# Mutating a minibinder against FAD assembly factor SdhE

The target is FAD assembly factor SdhE from Pseudomonadota.

Target sequence: MFRCQRRGFKEVDLIFGTFAAHQIDTLGEQELDDLDALLKAPDQDVFTWLKGEVAVPPAFDTSTFRRLQALCSRKDPTWTV

Starting binder: MSKDERIIKVIMRLIRRFARDAERGGSDEAIEELKEIIFAFASEVSGSSRKIKHKVIKELFRFAEIIEEYFERKRRR

Backbone model:
Amino acid sequence: MFRCQRRGFKEVDLIFGTFAAHQIDTLGEQELDDLDALLKAPDQDVFTWLKGEVAVPPAFDTSTFRRLQALCSRKDPTWTV
Amino acid sequence: MSKDERIIKVIMRLIRRFARDAERGGSDEAIEELKEIIFAFASEVSGSSRKIKHKVIKELFRFAEIIEEYFERKRRR
Repeated sequence: MFRCQRRGFKEVDLIFGTFAAHQIDTLGEQELDDLDALLKAPDQDVFTWLKGEVAVPPAFDTSTFRRLQALCSRKDPTWTV
Repeated sequence: MSKDERIIKVIMRLIRRFARDAERGGSDEAIEELKEIIFAFASEVSGSSRKIKHKVIKELFRFAEIIEEYFERKRRR
């Protein structure tokens, strides 16, 4: 059971923020658009997708999403990646 | 839209989400973590583009003011 499952939107925002703070200069235009689309999606939906409780819709099934999901699954180094 | 404009758009959306989190309250530790993430944003953006830096810094100051008001109100209560 991972920490990502506990509170919903606040943990999602920390994962978004940590990913963006370390990676935003490495993202291309498509990856930035994909990240922005996730930021606009309903928080509850994104949270259930990241936890794997509901399959992510194909429109959001991107490399950016998979990297965020990987961060959500890890316990310790979310702040380093 | 340019890459710089996309970066600004993403950063601005994140700042608005963090401001919402701070306004709703939470542990002081969670709010402090949000502040550290925002300062990491400032550092990363200042290395990329000077136009992005000025706009982002203005929004970071607005967010810092919201956080300061949150803690000030909490101390009064």

All structures and binding outcomes here are computed predictions, not measurements.

## Round 1: R6Q, V10L, G26R, L34A

This set is predicted to be damaging, so the starting design remains the incumbent. On binder helix 1, Gln6 trades arginine's salt bridges to target Glu29 and Asp33 for a hydrogen bond to Asp33, while the larger Leu10 adds target Leu32. On helix 2, Ala34 no longer reaches target Leu14, and the binder's loop residue Arg26 finds no lasting partner. The pose shifts, and the lost charge pairing and packing may outweigh the gain.

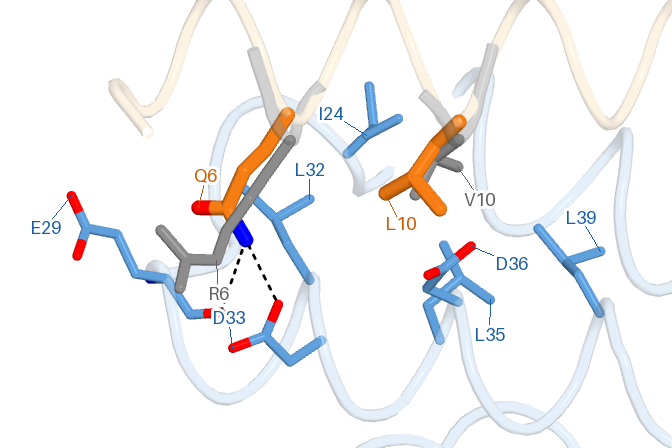
V10L and R6Q, with old side chains in gray, new ones in orange, and target residues including Ile24, Glu29, Leu32 and Asp33 in blue. Throughout, dashed lines are the polar contacts of just the one model drawn; some don't hold up in repeat predictions, and the text doesn't count them.

## Round 2: K9R, I37H

The pair is predicted to be tolerated, with no real gain, and is not kept. Binder Arg9 preserves lysine's positive charge and its salt bridge to target Asp36. On helix 2, His37 holds target Leu14 but lets go of Gly17, which binder Phe18 picks up.

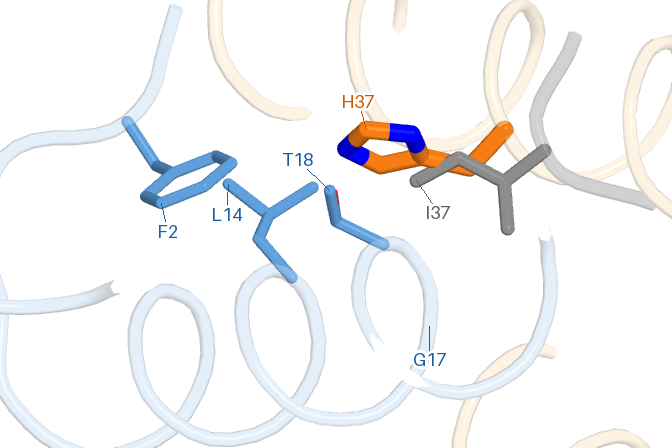
I37H beside target Leu14, Gly17 and Thr18.

## Round 3: S2P, K9R, E44M, S48K

These mutations are predicted to be advantageous, and all four carry forward. Binder Glu44, on helix 2, sat close to the similarly negative target Asp25, whereas neutral Met44 rests against target Ile24. Binder Pro2, Arg9 and Lys48 make no stable contacts, so position 9 gives up its salt bridge. Relief of repulsion at 44 is a plausible cause, though it is not tested alone.

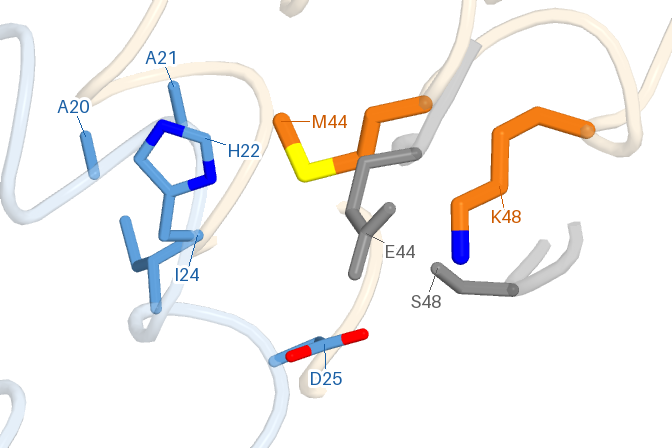
E44M and S48K with target Ala21, His22, Ile24 and Asp25.

## Round 4: V10I, F18L

This helix 1 pair is predicted to be advantageous and joins the incumbent. Binder Ile10 keeps target Ile24 and exchanges Leu39 for Leu35. Binder Leu18 stays against target Asp13 but contacts Leu14 instead of Gly17. Elsewhere, binder Lys48 now forms a salt bridge with target Asp25. Both mutations conserve hydrophobicity, suggesting a better fit of shape at one or both sites.

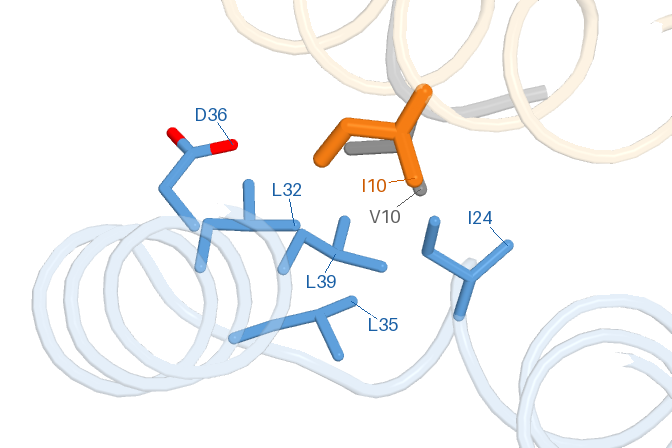
V10I among target Ile24, Leu32, Leu35 and Leu39.

## Round 5: I7M, L14Q, E33L, A40K

The combination is predicted to be severely damaging and is dropped. Binder Leu14 lay against target Phe16, which polar Gln14 only grazes. The other mutations add contacts: binder Met7 reaches target Asp25, Lys40 forms a salt bridge with that same aspartate, and Leu33 extends to target Gly17 and Thr18.

However, the pose moves, and binder Leu18 and Ile37 both lose the target's Leu14. Placing an amide in a hydrophobic part of the interface is a likely contributor.

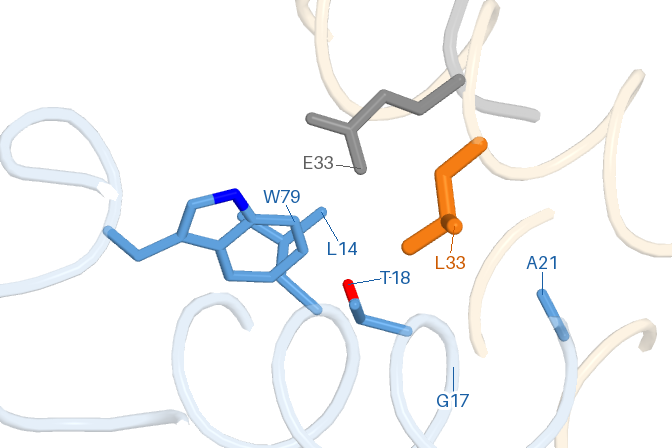
E33L near target Leu14, Gly17 and Thr18, with the old binder laid onto the new pose.

## Round 6: L34V, F41R

Together these are predicted to be highly damaging, and the incumbent stands. On helix 2, Leu34 covered target Leu14, and Phe41 lay over target Ala20 and Ala21. Neither replacement keeps a steady contact, and binder Ile37 and Lys48 lose target Leu14 and Asp25, respectively. Small alanines leave a shallow nonpolar surface that probably suits a ring better than a charged arginine.

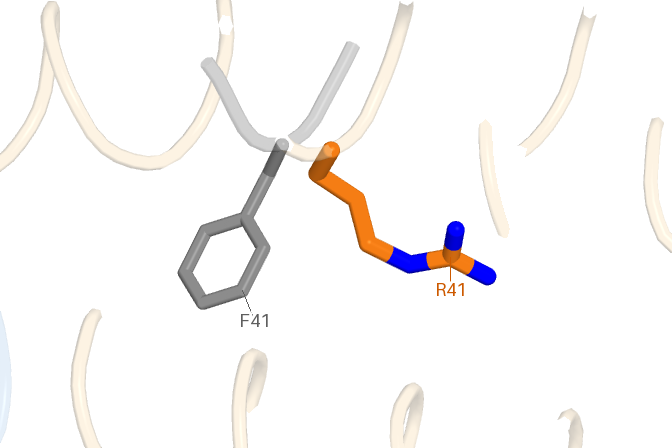
F41R, with the old binder laid onto the new pose and no target residue close enough to draw.

## Round 7: L18I, M44E

The prediction is strongly damaging, so neither mutation stays. Binder Ile18, which branches closer to the backbone than leucine, keeps target Asp13 but loses Leu14, a contact that binder Glu33 also loses. Binder Glu44 touches target Ile24 but returns negative charge to the vicinity of Asp25. That agrees with the repulsion proposed in round 3, although the lost packing may matter too.

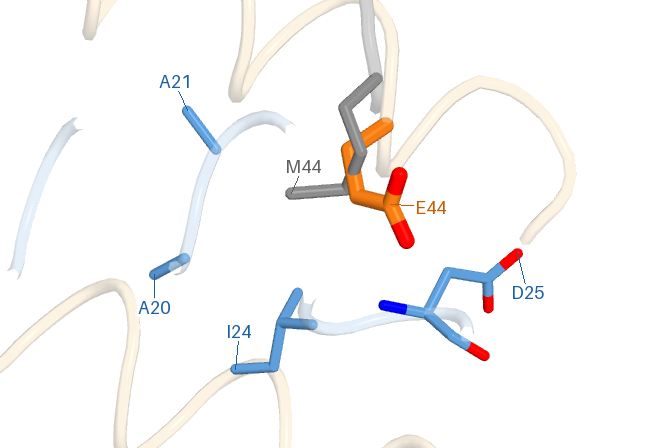
M44E beside target Ala20, Ala21, Ile24 and Asp25.

## Round 8: I10F, D21W, G26M, E33R

This set is predicted to be severely damaging and is discarded. Binder Phe10 adds target Leu39, and binder Trp21 adds target Lys10 and a hydrogen bond to Asp13. In the binder's loop, Met26 reaches target Leu14, which binder Arg33 leaves for target Trp79. These mostly richer contacts do not explain the result, though the extra bulk may be hard to accommodate.

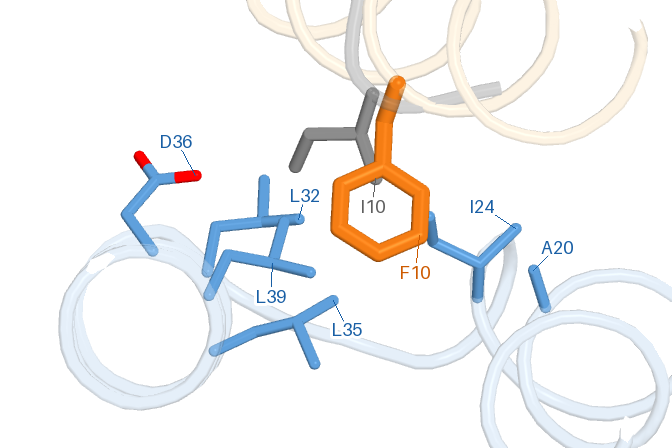
I10F among target Ile24, Leu32, Leu35 and Leu39.

## Round 9: R20V, I52L

The pair is predicted to be advantageous, giving a new incumbent. Neither binder position 20, on helix 1, nor 52, on helix 3, holds onto the target before or after. Elsewhere, binder Phe41 regains target Gly17, while binder Asp4 approaches the like-charged target Asp25. The contacts offer no clear explanation, and an effect on the binder's own fold is possible.

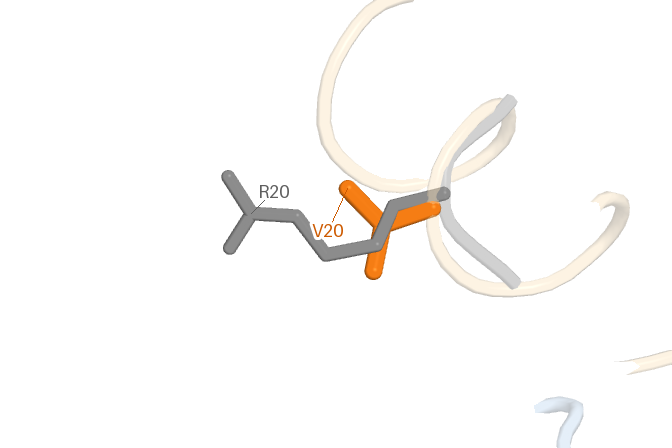
R20V, with no target residue near enough to show.

## Round 10: L14V, G26W, A30Y, K48N

These four are predicted to be damaging and are not retained. Binder Val14 keeps target Phe16 and adds Leu39, and binder Trp26 meets target Lys10. Binder Ala30 fitted against target Arg6 and Phe9, but the much larger tyrosine lies on target Lys10 and Leu14 instead. Binder Asp21 also loses target Phe9, and neutral Asn48 forfeits the salt bridge to target Asp25. Those losses plausibly outweigh the new packing.

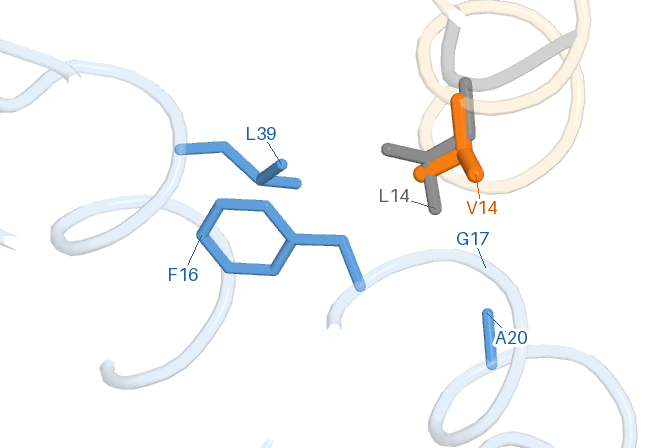
L14V with target Phe16, Gly17, Ala20 and Leu39.

## Round 11: I7H, I10V, E36M, A40S

The variant is predicted to be very damaging, leaving the incumbent in place. Binder His7 retains target Ile24 and Leu32 and hydrogen bonds to the backbone of target Ile24 and Leu27, while binder Lys3 loses its own bond to that Leu27. Binder Val10 keeps isoleucine's partners, and Met36 and Ser40 engage the target little or not at all. A polar ring and a smaller valine may fill this hydrophobic patch less well, but the contacts hardly account for so large a drop.

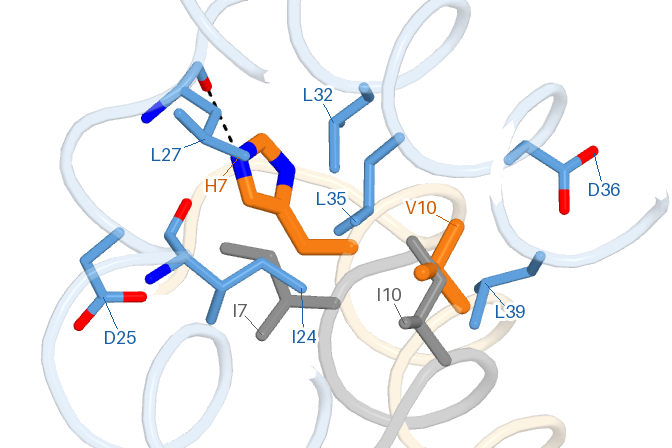
I7H and I10V with target Ile24, Leu27, Leu32 and Leu35.

## Round 12: D21H, E29R

Here the prediction is damaging, and both mutations are set aside. Binder His21 replaces a like-charge encounter with target Asp13 by a hydrogen bond, but moves from target Phe9 to Lys10. Binder Glu29 skimmed target Arg6, whereas arginine there has no regular partner. Losing the contact with target Phe9, or removing acids near a basic target loop, could outweigh the relief.

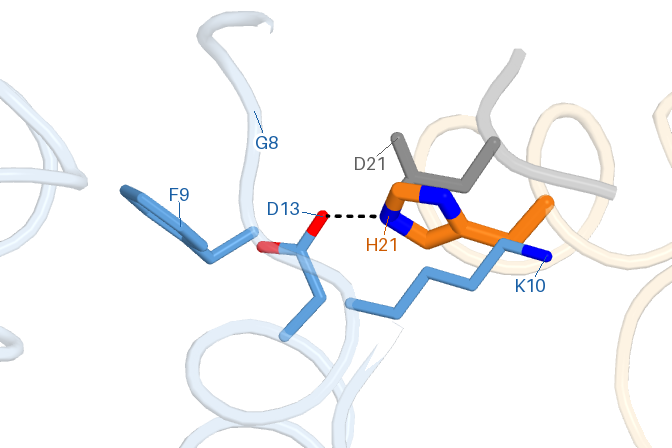
D21H beside target Gly8, Phe9, Lys10 and Asp13.

## Round 13: I7M, R17L, S27P, E29R

This combination is predicted to be severely damaging and is rejected. Binder Arg17, on helix 1, lay against target Phe16 and formed salt bridges with Asp13 and Asp43, while leucine merely brushes Asp13. Binder Met7 adds target Asp25, Arg29 pairs with target Glu11, and Pro27 makes no lasting contact. Losing an arginine that provides both packing and charge pairing is the leading suspect.

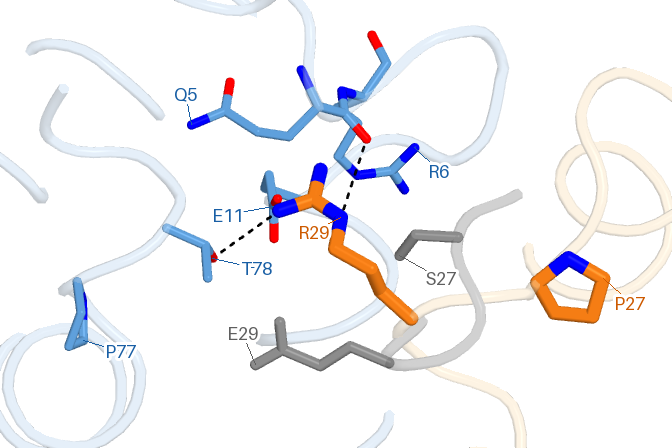
E29R and S27P near target Gln5, Arg6 and Glu11.

## Round 14: I37V, K51R

The changes are predicted to be tolerated but roughly neutral, so the incumbent is unchanged. Binder Ile37 sat against target Leu14 and Gly17, which the shorter valine only skims. Position 51, on helix 3, has no steady partner either way. As in round 2, binder position 37 appears forgiving.

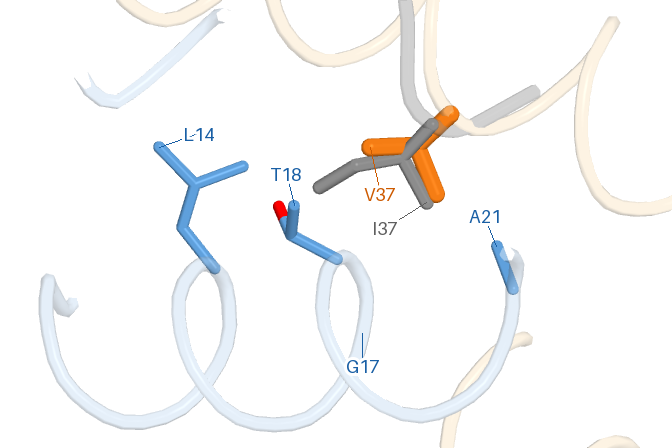
I37V facing target Leu14, Gly17, Thr18 and Ala21.

## Round 15: I10F, D21M

This pair is predicted to be highly damaging and goes no further. Binder Phe10 spreads onto target Leu32, Asp36 and Leu39, while binder Lys3 and Arg6 lose their hydrogen bonds to the backbone of target Leu27 and Glu29. Binder Met21 leaves target Phe9 and Asp13 for Glu11 and Leu14. The ring may disturb the seating of helix 1, but both Phe10 variants also replace binder Asp21, so the effects cannot be separated.

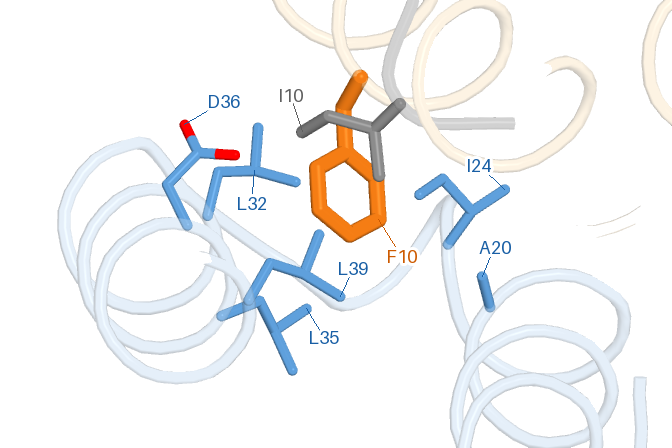
I10F with target Ile24, Leu32, Leu35, Asp36 and Leu39.

## Round 16: K3E, R17Y, E29K, F41Y

The set is predicted to be severely damaging and is not adopted. The variant cannot be placed reliably on the target, so only the old contacts offer clues. Binder Tyr17 cannot reproduce arginine's salt bridges, and Tyr41 adds a hydroxyl to a ring that faced target Gly17, Ala20 and Ala21. Charges also reverse at binder position 3, which bonded to the backbone of target Leu27, and at 29, which lay near target Arg6.

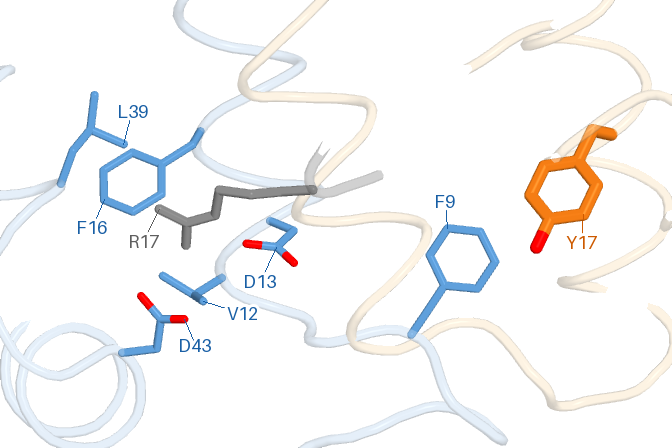
R17Y near target Asp13, Phe16 and Asp43, with the variant laid onto the earlier design's pose.

## The resulting design

The best design is the incumbent from round 9, carrying S2P, K9R, V10I, F18L, R20V, E44M, S48K and I52L. It is predicted to be far better than the start, with a confidently modelled interface.

Final binder: MPKDERIIRIIMRLIRRLAVDAERGGSDEAIEELKEIIFAFASMVSGKSRKLKHKVIKELFRFAEIIEEYFERKRRR

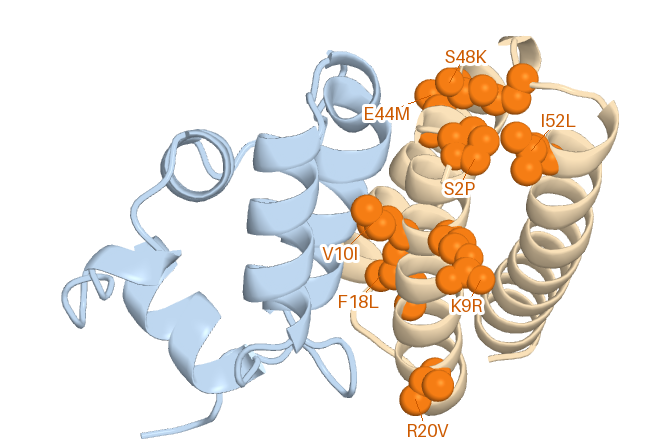
The whole final complex, with the target pale blue, the binder pale orange and side chains that differ from the start as orange spheres.

## What this target wants from a binder

Because mutations always came in groups, preferences at single positions are inferences. On binder helix 1, the predictions favor medium-sized aliphatic side chains: Ile7 and Ile10 for the patch of target Ile24, Leu32 and Leu35, Leu14 for target Phe16, and Leu18 for target Leu14. On helix 2, they favor Phe41 over target Gly17, Ala20 and Ala21. They also favor keeping target Phe9 surrounded by binder Asp21, a small Ala30 and a hydrophobic Leu34, even though that aspartate sits near target Asp13.

Around this core, the predictions favor positive side chains facing the target's acids: binder Arg17 for target Asp13 and Asp43, and binder Arg6 for target Glu29, Asp33 and Asp36. Beside target Asp25, they prefer the binder's neutral Met44 and positive Lys48. Binder positions 9 and 37 allow some latitude.

The predictions argue against an acid at binder position 44, polar replacements at 7, 14 or 41, shortening Leu34, losing Arg17, and combining an aromatic at 10 with a replacement for Asp21. Extra contacts elsewhere did not rescue the variants that made those changes.